Antibody substitutions against a START-like domain-containing protein

The target is a START-like domain-containing protein from Bacteroidota: MKKEKIQLEYVFSNISINVLWNNISTAAGLSEWFADKVETQGRIFTFTWGDYSQTAEMIQLHNGSSIRFRWQDDAEHTYFEFRLAVDELVPQTALIIIDFATPDEINDATLLWNKQISNLRLHAGI

The starting Fv, with its heavy chain (HC) and light chain (LC) each numbered sequentially: VH: QVQLVQSGAEVKKPGASVKVSCKAFGYTFKNSFIHWVRQAPGQGLEWVGWILMIRGITRYAQKFQGRVTMTRDTSISTAYMELSRLRSDDTAVYYCARGPFRFPGLLESWGQGTMVTVSS VL: DIQMTQSPSSVSASVGDRVTIACQASQYVSNSENWYQQRPGKAPQLLIYALGLLVSGVPSRFSGSGSGTDFTLTINSLQPEDFATYYCQQNYNGKPTFGGGTKLEIK

This is the structural model for those sequences.
């Protein structure tokens, strides 16, 4: 099956954009919610959950705005991305997640991101 | 729609081995963990282990280490659990269950269960 | 291994009652705590994941709450179909473990 782009949006109201950016763009920030431990060597990020690890390469960075990764096991032209968007009319920040999944994996990806964002909210106290 | 179909019931004598199969439908098989969970009659759920289908990496509960082997054949979308040196207290329903890739231990979809009876 | 201690082991209740089931982890598990429902003779079904997120199609009378080590499943206004066995489970460290189960019986 061919992987398709998916996009998920999560709204945050009581957090500064700088705090949110640090949580999604640094090894230290990601280790607070996304994985148990995050280590970097150059552009390579190693994410650990218990005794299970996965590596991804950071392939794009727009400081303060978006960061894009590719899992080591994934196809060359797929990625996952965190992107921040600010609503000019309401004091809210959207965290946009772009990922790739086959049609039969879309539910899996949604469960994963819902769980991870729930953990981010828990960590941030919101 | 994800579906897991397991092999039929088995009756074994103490000291024998059993191999249970779990065939998957409706998802990309290699992008998942397959877990095995057993339930003795009238008892609770007991995790046996998982296999990551894409890499063949396994993890087993300490209780089963040395007696259980989990394998897969990705060409036919099938996972296997083999339990050796069977004892009467291994009598249980053995379930396979599927979890998403990168998120082990969330048991979203379950097979129908395979009754394994160990009696002399 | 992380131990999950579930209480009570059984509870008798009537349709319309509110029931609370407790689960305690032997160490911190973050929001990696899930609940399964098992009806007699059937495989378990995922009910709640990631502390309190309801699986699609699960009635809103089910809720999960808690923090780090102490978790609660609450069922408001019990219905006849809710009489089943409930298991908590952690999936924090790649070796999931289950609570001992709580059988919910009609009074």
């Amino acid at each position: 099956m061919k992987k398709e782009k998916i996009q998920l949006e999560y709204v945050f109201s009581n957090i500064s954009i700088n705090v949110l950016w640090n949580n999604i763009s640094t090894a230290a920030g990601l280790s607070e919610w996304f994985a148990d431990k995050v280590e970097t060597q150059g552009r390579i990020f190693t994410f650990t959950w218990g005794d299970y690890s996965q590596t991804a390469e950071m392939i794009q960075l727009h400081n303060g705005s978006s960061i894009r990764f590719r899992w080591q096991d994934d196809a060359e032209h797929t990625y996952f991305e965190f992107r921040l968007a600010v609503d000019e009319l309401v004091p809210q920040t959207a965290l946009i997640i772009i990922d790739f999944a086959t049609p039969d994996e879309i539910n899996d990806a949604t469960l994963l991101w819902n769980k991870q964002i729930s953990n981010l909210r828990l960590h941030a106290g919101i | 729609q994800v579906q897991l179909v397991q092999s039929g019931a088995e009756v074994k004598k103490p000291g024998a081995s059993v191999k249970v199969s779990c065939k998957a439908f409706g998802y990309t098989f290699k992008n998942s963990f397959i877990h095995w969970v057993r339930q003795a009659p009238g008892q609770g759920l007991e995790w046996v282990g998982w296999i990551l289908m894409i890499r063949g990496i396994t993890r087993y509960a300490q209780k089963f280490q040395g007696r259980v082997t989990m394998t897969r054949d990705t060409s036919i979308s099938t996972a296997y659990m083999e339990l050796s040196r069977l004892r009467s207290d291994d009598t249980a329903v053995y379930y396979c269950a599927r979890g998403p890739f990168r998120f082990p231990g969330l048991l979203e979809s379950w097979g129908q269960g395979t009754m394994v009876t160990v009696s002399s | 291994d992380i131990q999950m201690t579930q209480s009570p082991s059984s509870v008798s209740a009537s349709v319309g009652d509110r029931v609370t089931i407790a689960c305690q982890a032997s160490q911190y598990v973050s929001n990696s705590e899930n609940w399964y429902q098992q009806r007699p003779g059937k495989a378990p079904q995922l009910l709640i994941y990631a502390l309190g997120l309801l699986v699609s199609g699960v009635p809103s009378r089910f809720s999960g709450s808690g923090s780090g080590t102490d978790f609660t499943l609450t069922i408001n206004s019990l219905q006849p179909e809710d009489f089943a066995t409930y298991y908590c489970q952690q999936n924090y460290n790649g070796k999931p473990t289950f609570g001992g189960g709580t059988k919910l019986e009609i009074k």

All structures and binding outcomes here are computed, not measured.

Round 1 tries HC F103->L in CDR-H3, where phenylalanine rests against target L112 and K115. Binding is probably tighter than at the start, and this becomes the working design. Leucine keeps both contacts and adds target L111, perhaps fitting this helix better than a ring. The pose shifts, and HC F33 and L52 leave target Y52.

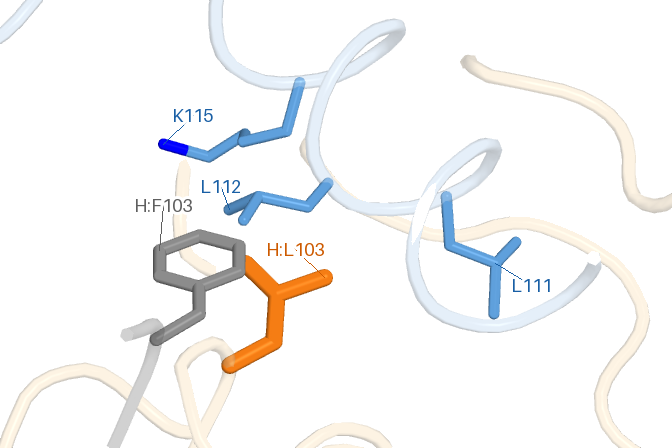
HC F103->L beside target L111, L112 and K115, with the old side chain gray, the new orange and target residues blue. The close-ups each come from a single predicted structure, whose polar contacts are dashed; some don't hold up in repeat predictions, and the text doesn't count them.

Round 2 pairs HC G99->Y with LC Y49->F. The glycine has no steady contact, while the framework tyrosine touches target L111 and hydrogen-bonds to its backbone. Against the working design, the pair likely loses heavily on binding. No reliable pose emerges; either a crowded CDR-H3 or the missing hydroxyl could be responsible.

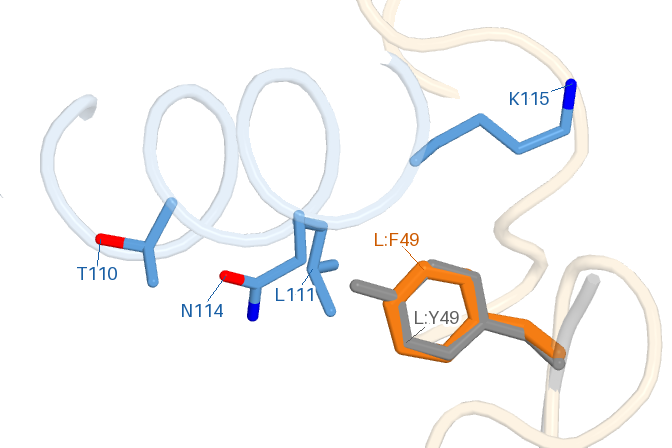
LC Y49->F, overlaid on the earlier pose, with target T110, L111, N114 and K115.

Round 3 combines HC I57->K, P100->M and R102->K. The isoleucine has no steady partner, the proline touches target D108 and L111, and the arginine target W49 and L112. The substitutions are predicted to leave affinity about unchanged and are not kept. That packing persists, HC K57 forms a salt bridge with target D51, and HC K102 hydrogen-bonds to target Q54. Other contacts lost at target L111 may offset these gains.

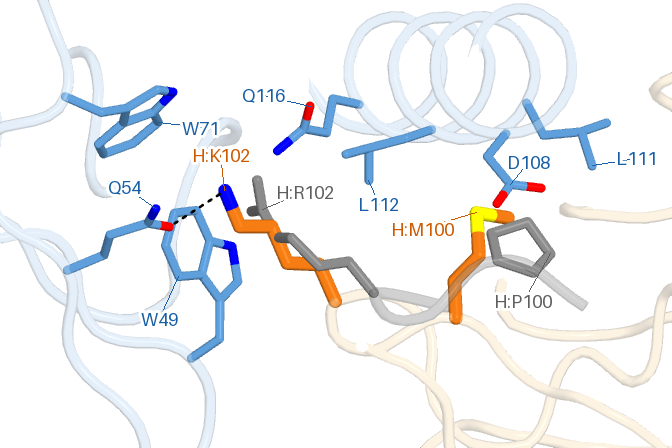
HC R102->K and P100->M with target W49, Q54, D108, L111 and L112.

Round 4 makes HC F101->L, at a CDR-H3 position currently without steady contact. In a word, the prediction is worse. Leucine reaches target Y52, but the pose moves and HC P100 leaves target D108, which may outweigh the gain.

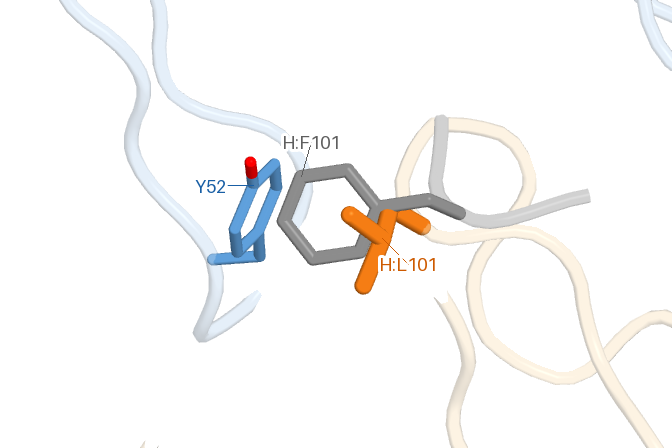
HC F101->L near target Y52, with the old binder overlaid on the new pose.

Round 5 tries HC P100->L and L103->V, replacing residues that together cover target D108, L111, L112 and K115. The pair gets flagged as probably looser than the working design. In a shifted pose neither new residue reaches target L111, suggesting that this hydrophobic contact helps here.

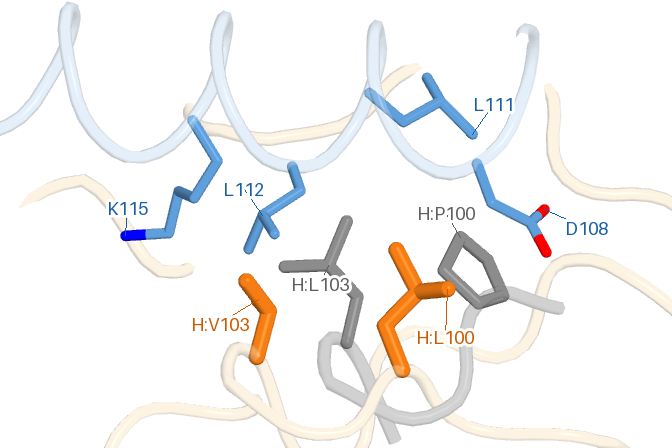
HC L103->V and P100->L with target D108, L111, L112 and K115.

Round 6 joins HC P100->M and R102->K with LC S32->N. The proline touches target D108 and L111, the arginine target W49 and L112, and the CDR-L1 serine nothing consistently. Against the working design, the trio likely wins on binding and is carried forward. LC N32 hydrogen-bonds to target K115, HC K102 does so to target Q54, and HC M100 extends to target L112. Comparison with round 3 hints that the asparagine's longer polar reach helps, although that round also changes HC 57.

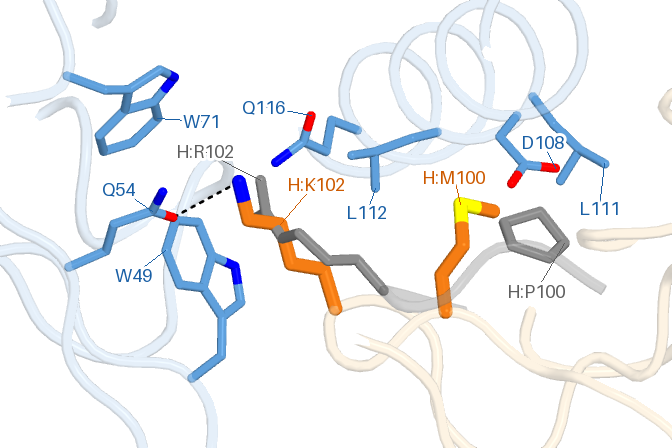
HC R102->K and P100->M among target W49, Q54, D108, L111 and L112.

Round 7 makes HC R55->K and K102->G. The CDR-H2 arginine has no steady contact; the lysine engages target W49, Q54 and L112. These substitutions are predicted to compromise affinity severely. HC K55 finds no partner and glycine only grazes target L112, so the missing side chain is the likelier cause.

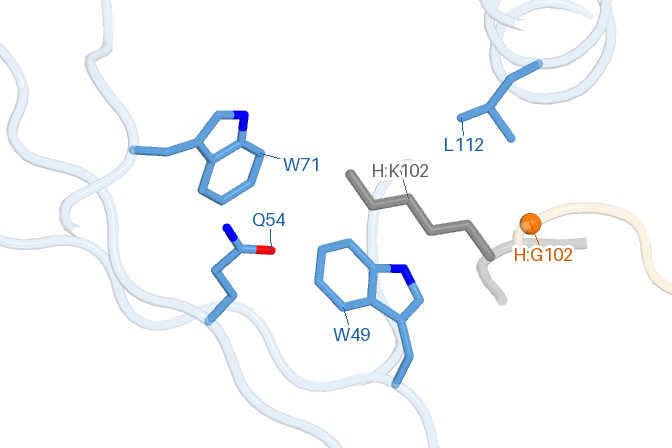
HC K102->G with target W49, Q54, W71 and L112.

Round 8 pairs HC T28->Y with LC N31->V. The threonine lacks a steady partner, while the asparagine hydrogen-bonds to target K115, S118 and N119 and touches L122. In short, the prediction is much worse. Tyrosine brushes target D104 and E105, and valine lies against target N119 and L122. Valine's side chain cannot hydrogen-bond, which plausibly explains the loss.

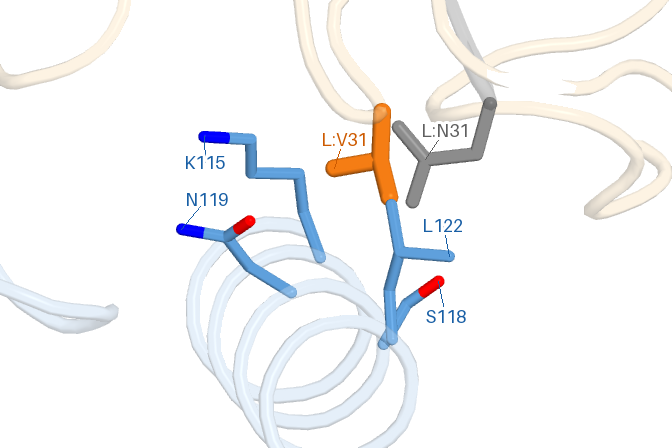
LC N31->V with target K115, S118, N119 and L122.

Round 9 combines HC R55->K and F101->L. The arginine still has no steady contact, and the phenylalanine now lies against target W49 and Y52. This pair is flagged as probably tighter and joins the working design. Leucine retains only target Y52, and lysine gains nothing, so the contacts do not explain the improvement. Since the same leucine fares worse in round 4, its effect may depend on the surrounding substitutions.

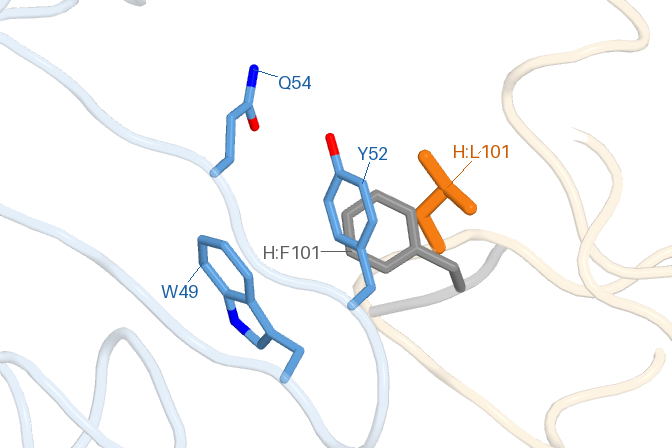
HC F101->L with target W49, Y52 and Q54.

Round 10 tries HC G26->L, HC R98->D and LC Y49->V. The glycine grazes target D104, the arginine forms a salt bridge with target D108, and the tyrosine holds target L111. Against the working design, the set likely loses badly on binding. The model settles on no dependable pose. Repulsion between the new aspartate and target D108 is plausible, though the other substitutions may contribute.

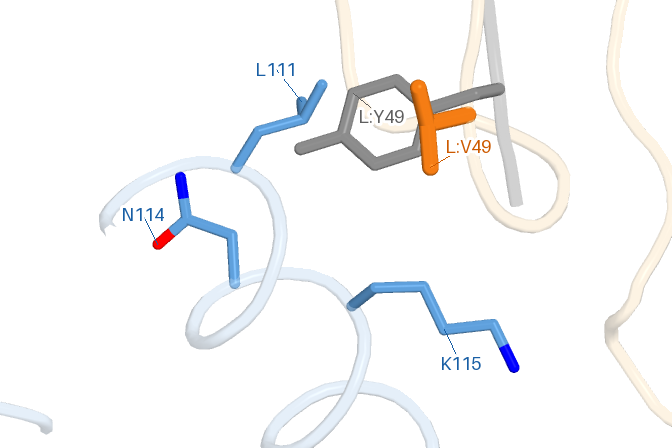
LC Y49->V with target L111, N114 and K115.

Round 11 makes HC M100->R and LC N31->H. The methionine touches target D108 and L111, and the asparagine engages target K115, S118, N119 and L122. The substitutions are expected to weaken affinity sharply. Arginine adds a salt bridge to target D108, while histidine keeps the asparagine's partners except target K115. Valine also loses that partner in round 8, suggesting that a compact amide suits this spot.

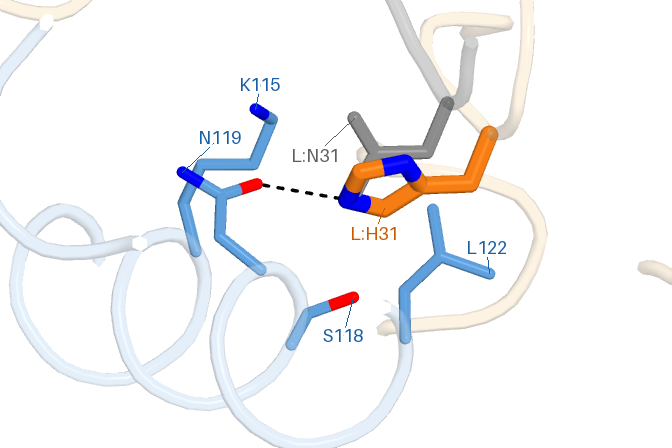
LC N31->H with target K115, S118, N119 and L122.

Round 12 pairs HC F33->Y in CDR-H1 with HC I57->K in CDR-H2; neither old residue contacts the target steadily. The one-word prediction is better, and both are kept. Lysine rests against target D51 and forms a salt bridge with it, while tyrosine skims target W49, D51 and Y52. The charge pairing is a plausible reason, but neither substitution is tested alone.

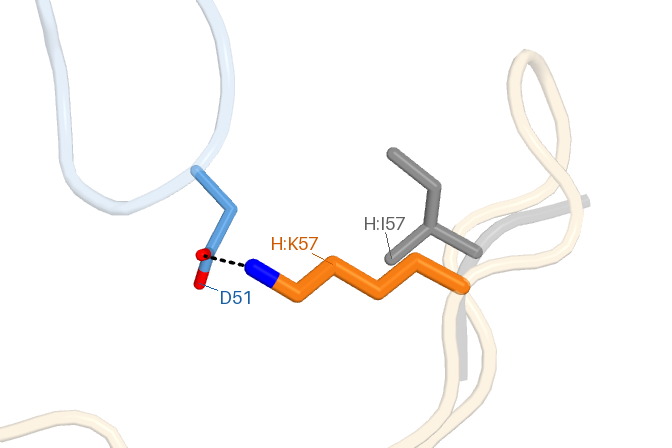
HC I57->K with target D51.

Round 13 tries HC L101->W, where leucine touches target Y52. It is flagged as probably looser than the working design. Tryptophan spreads across target W49, Y52 and Q54, but HC W50 and K57 lose their packing against target D51. The larger ring may gain its contacts at its neighbours' expense.

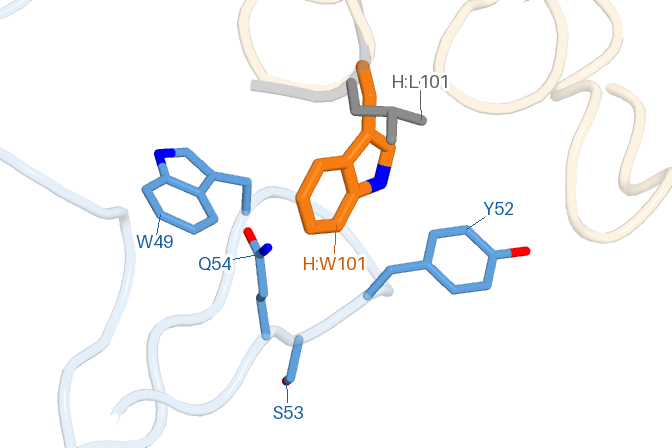
HC L101->W with target W49, Y52, S53 and Q54.

Round 14 combines HC M100->P, K102->R and L103->Y. The methionine touches target D108, the lysine target W49, Q54 and L112, and the leucine target L112 and K115. Against the working design, this likely loses on binding by a wide margin. Proline makes no steady contact, although arginine adds target W71 and tyrosine adds target L111. LC A50 also leaves target K115. The lost packing or the return of a ring at HC 103 may be responsible.

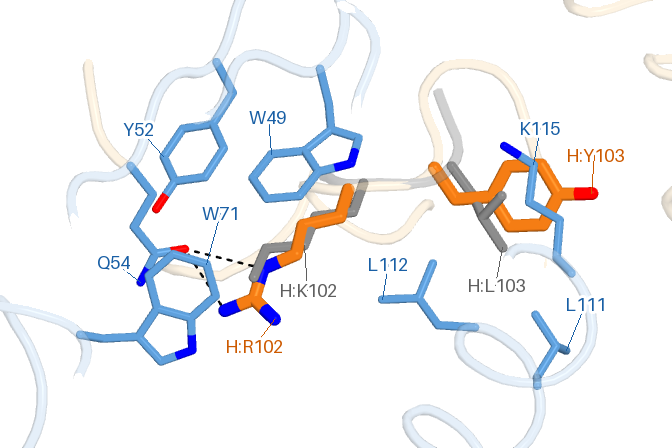
HC K102->R and L103->Y with target W49, Q54, W71, L111, L112 and K115.

Round 15 makes HC K102->G alone, replacing the lysine that lies against target W49 and L112 and hydrogen-bonds to Q54. The substitution is predicted to compromise affinity greatly. Glycine scarcely reaches target L112. This supports the reading of round 7: the position seems to need a long side chain with a hydrocarbon stem and a polar tip.

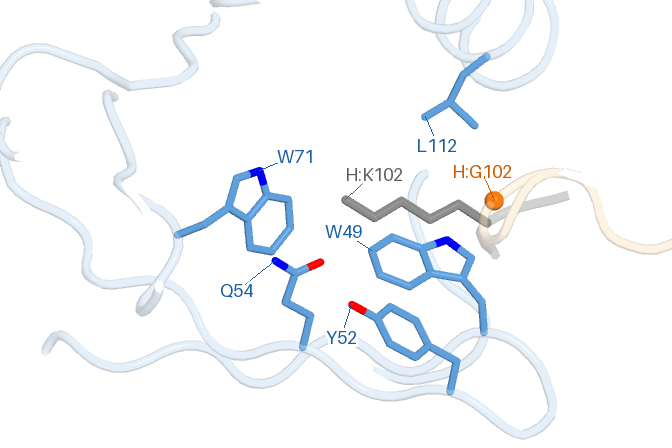
HC K102->G with target W49, Y52, Q54, W71 and L112.

Round 16 tries HC K55->V, R98->G and L106->F. The lysine and leucine lightly touch target D51 and L111 respectively, and the arginine pairs with target D108. Summed up, the prediction is far worse. There is no trustworthy pose to inspect, but glycine cannot supply the salt bridge, making that the leading suspect.

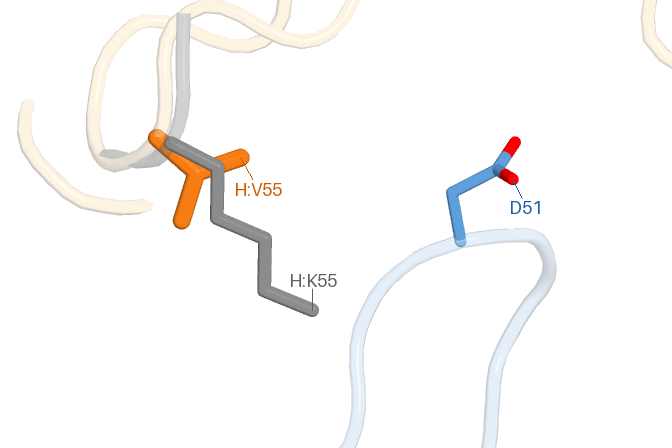
HC K55->V, overlaid on the earlier pose, with target D51.

Round 17 makes HC K57->R and R98->T, replacing the salt-bridge partners of target D51 and D108 respectively. The pair is flagged as probably much looser than the working design. Its pose is again uncertain. HC 57 stays positive, so the lost charge at HC 98 is the likelier cause, consistent with rounds 10 and 16.

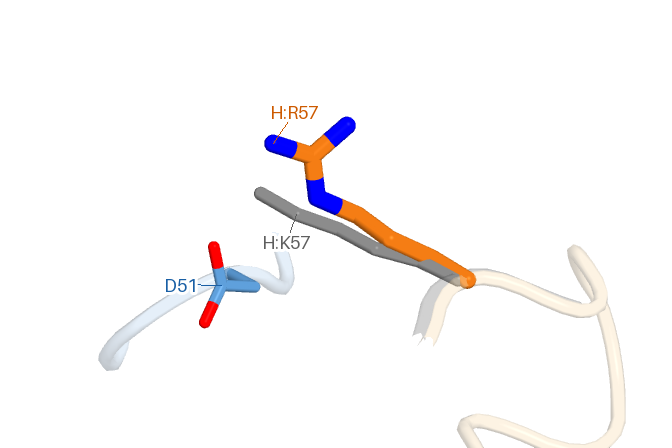
HC K57->R, overlaid on the earlier pose, with target D51.

The best design is the one from round 12, confidently posed and predicted to bind far better than the start. It carries HC F33->Y, R55->K, I57->K, P100->M, F101->L, R102->K and F103->L, plus LC S32->N.

Its sequence: VH: QVQLVQSGAEVKKPGASVKVSCKAFGYTFKNSYIHWVRQAPGQGLEWVGWILMIKGKTRYAQKFQGRVTMTRDTSISTAYMELSRLRSDDTAVYYCARGMLKLPGLLESWGQGTMVTVSS VL: DIQMTQSPSSVSASVGDRVTIACQASQYVSNNENWYQQRPGKAPQLLIYALGLLVSGVPSRFSGSGSGTDFTLTINSLQPEDFATYYCQQNYNGKPTFGGGTKLEIK

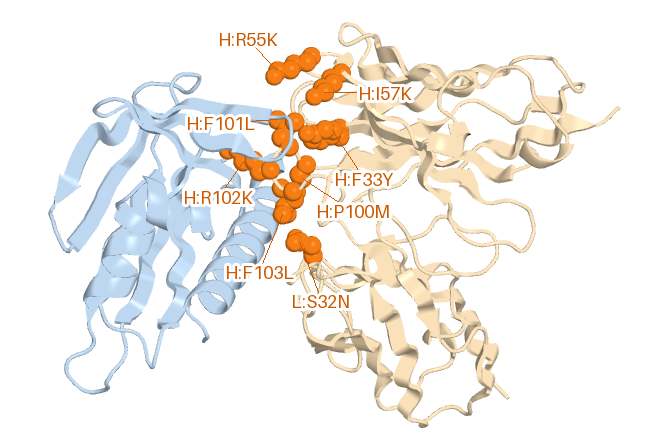
The final complex, with the target pale blue, the binder pale orange and side chains that differ from the start as orange spheres.

For this target, the predictions favor positive charges facing its aspartates: HC R98 at target D108 and HC K57 at target D51. They favor a long, polar-tipped side chain such as lysine at HC 102, spanning target W49, Q54 and L112, and leucine over phenylalanine at HC 103, against target L112 and K115. Methionine at HC 100 and leucine at HC 101 suit the final combination, though the latter appears to depend on context. Along the target helix they favor hydrogen-bonding side chains, with LC N31 at target K115, S118 and N119, LC N32 at target K115, and LC Y49 at the backbone of target L111.

The predictions argue most directly against glycine at HC 102 and tryptophan at HC 101. They also discourage replacing HC R98, LC N31 or LC Y49: every variant that does so is predicted to bind far worse, although none changes those residues alone.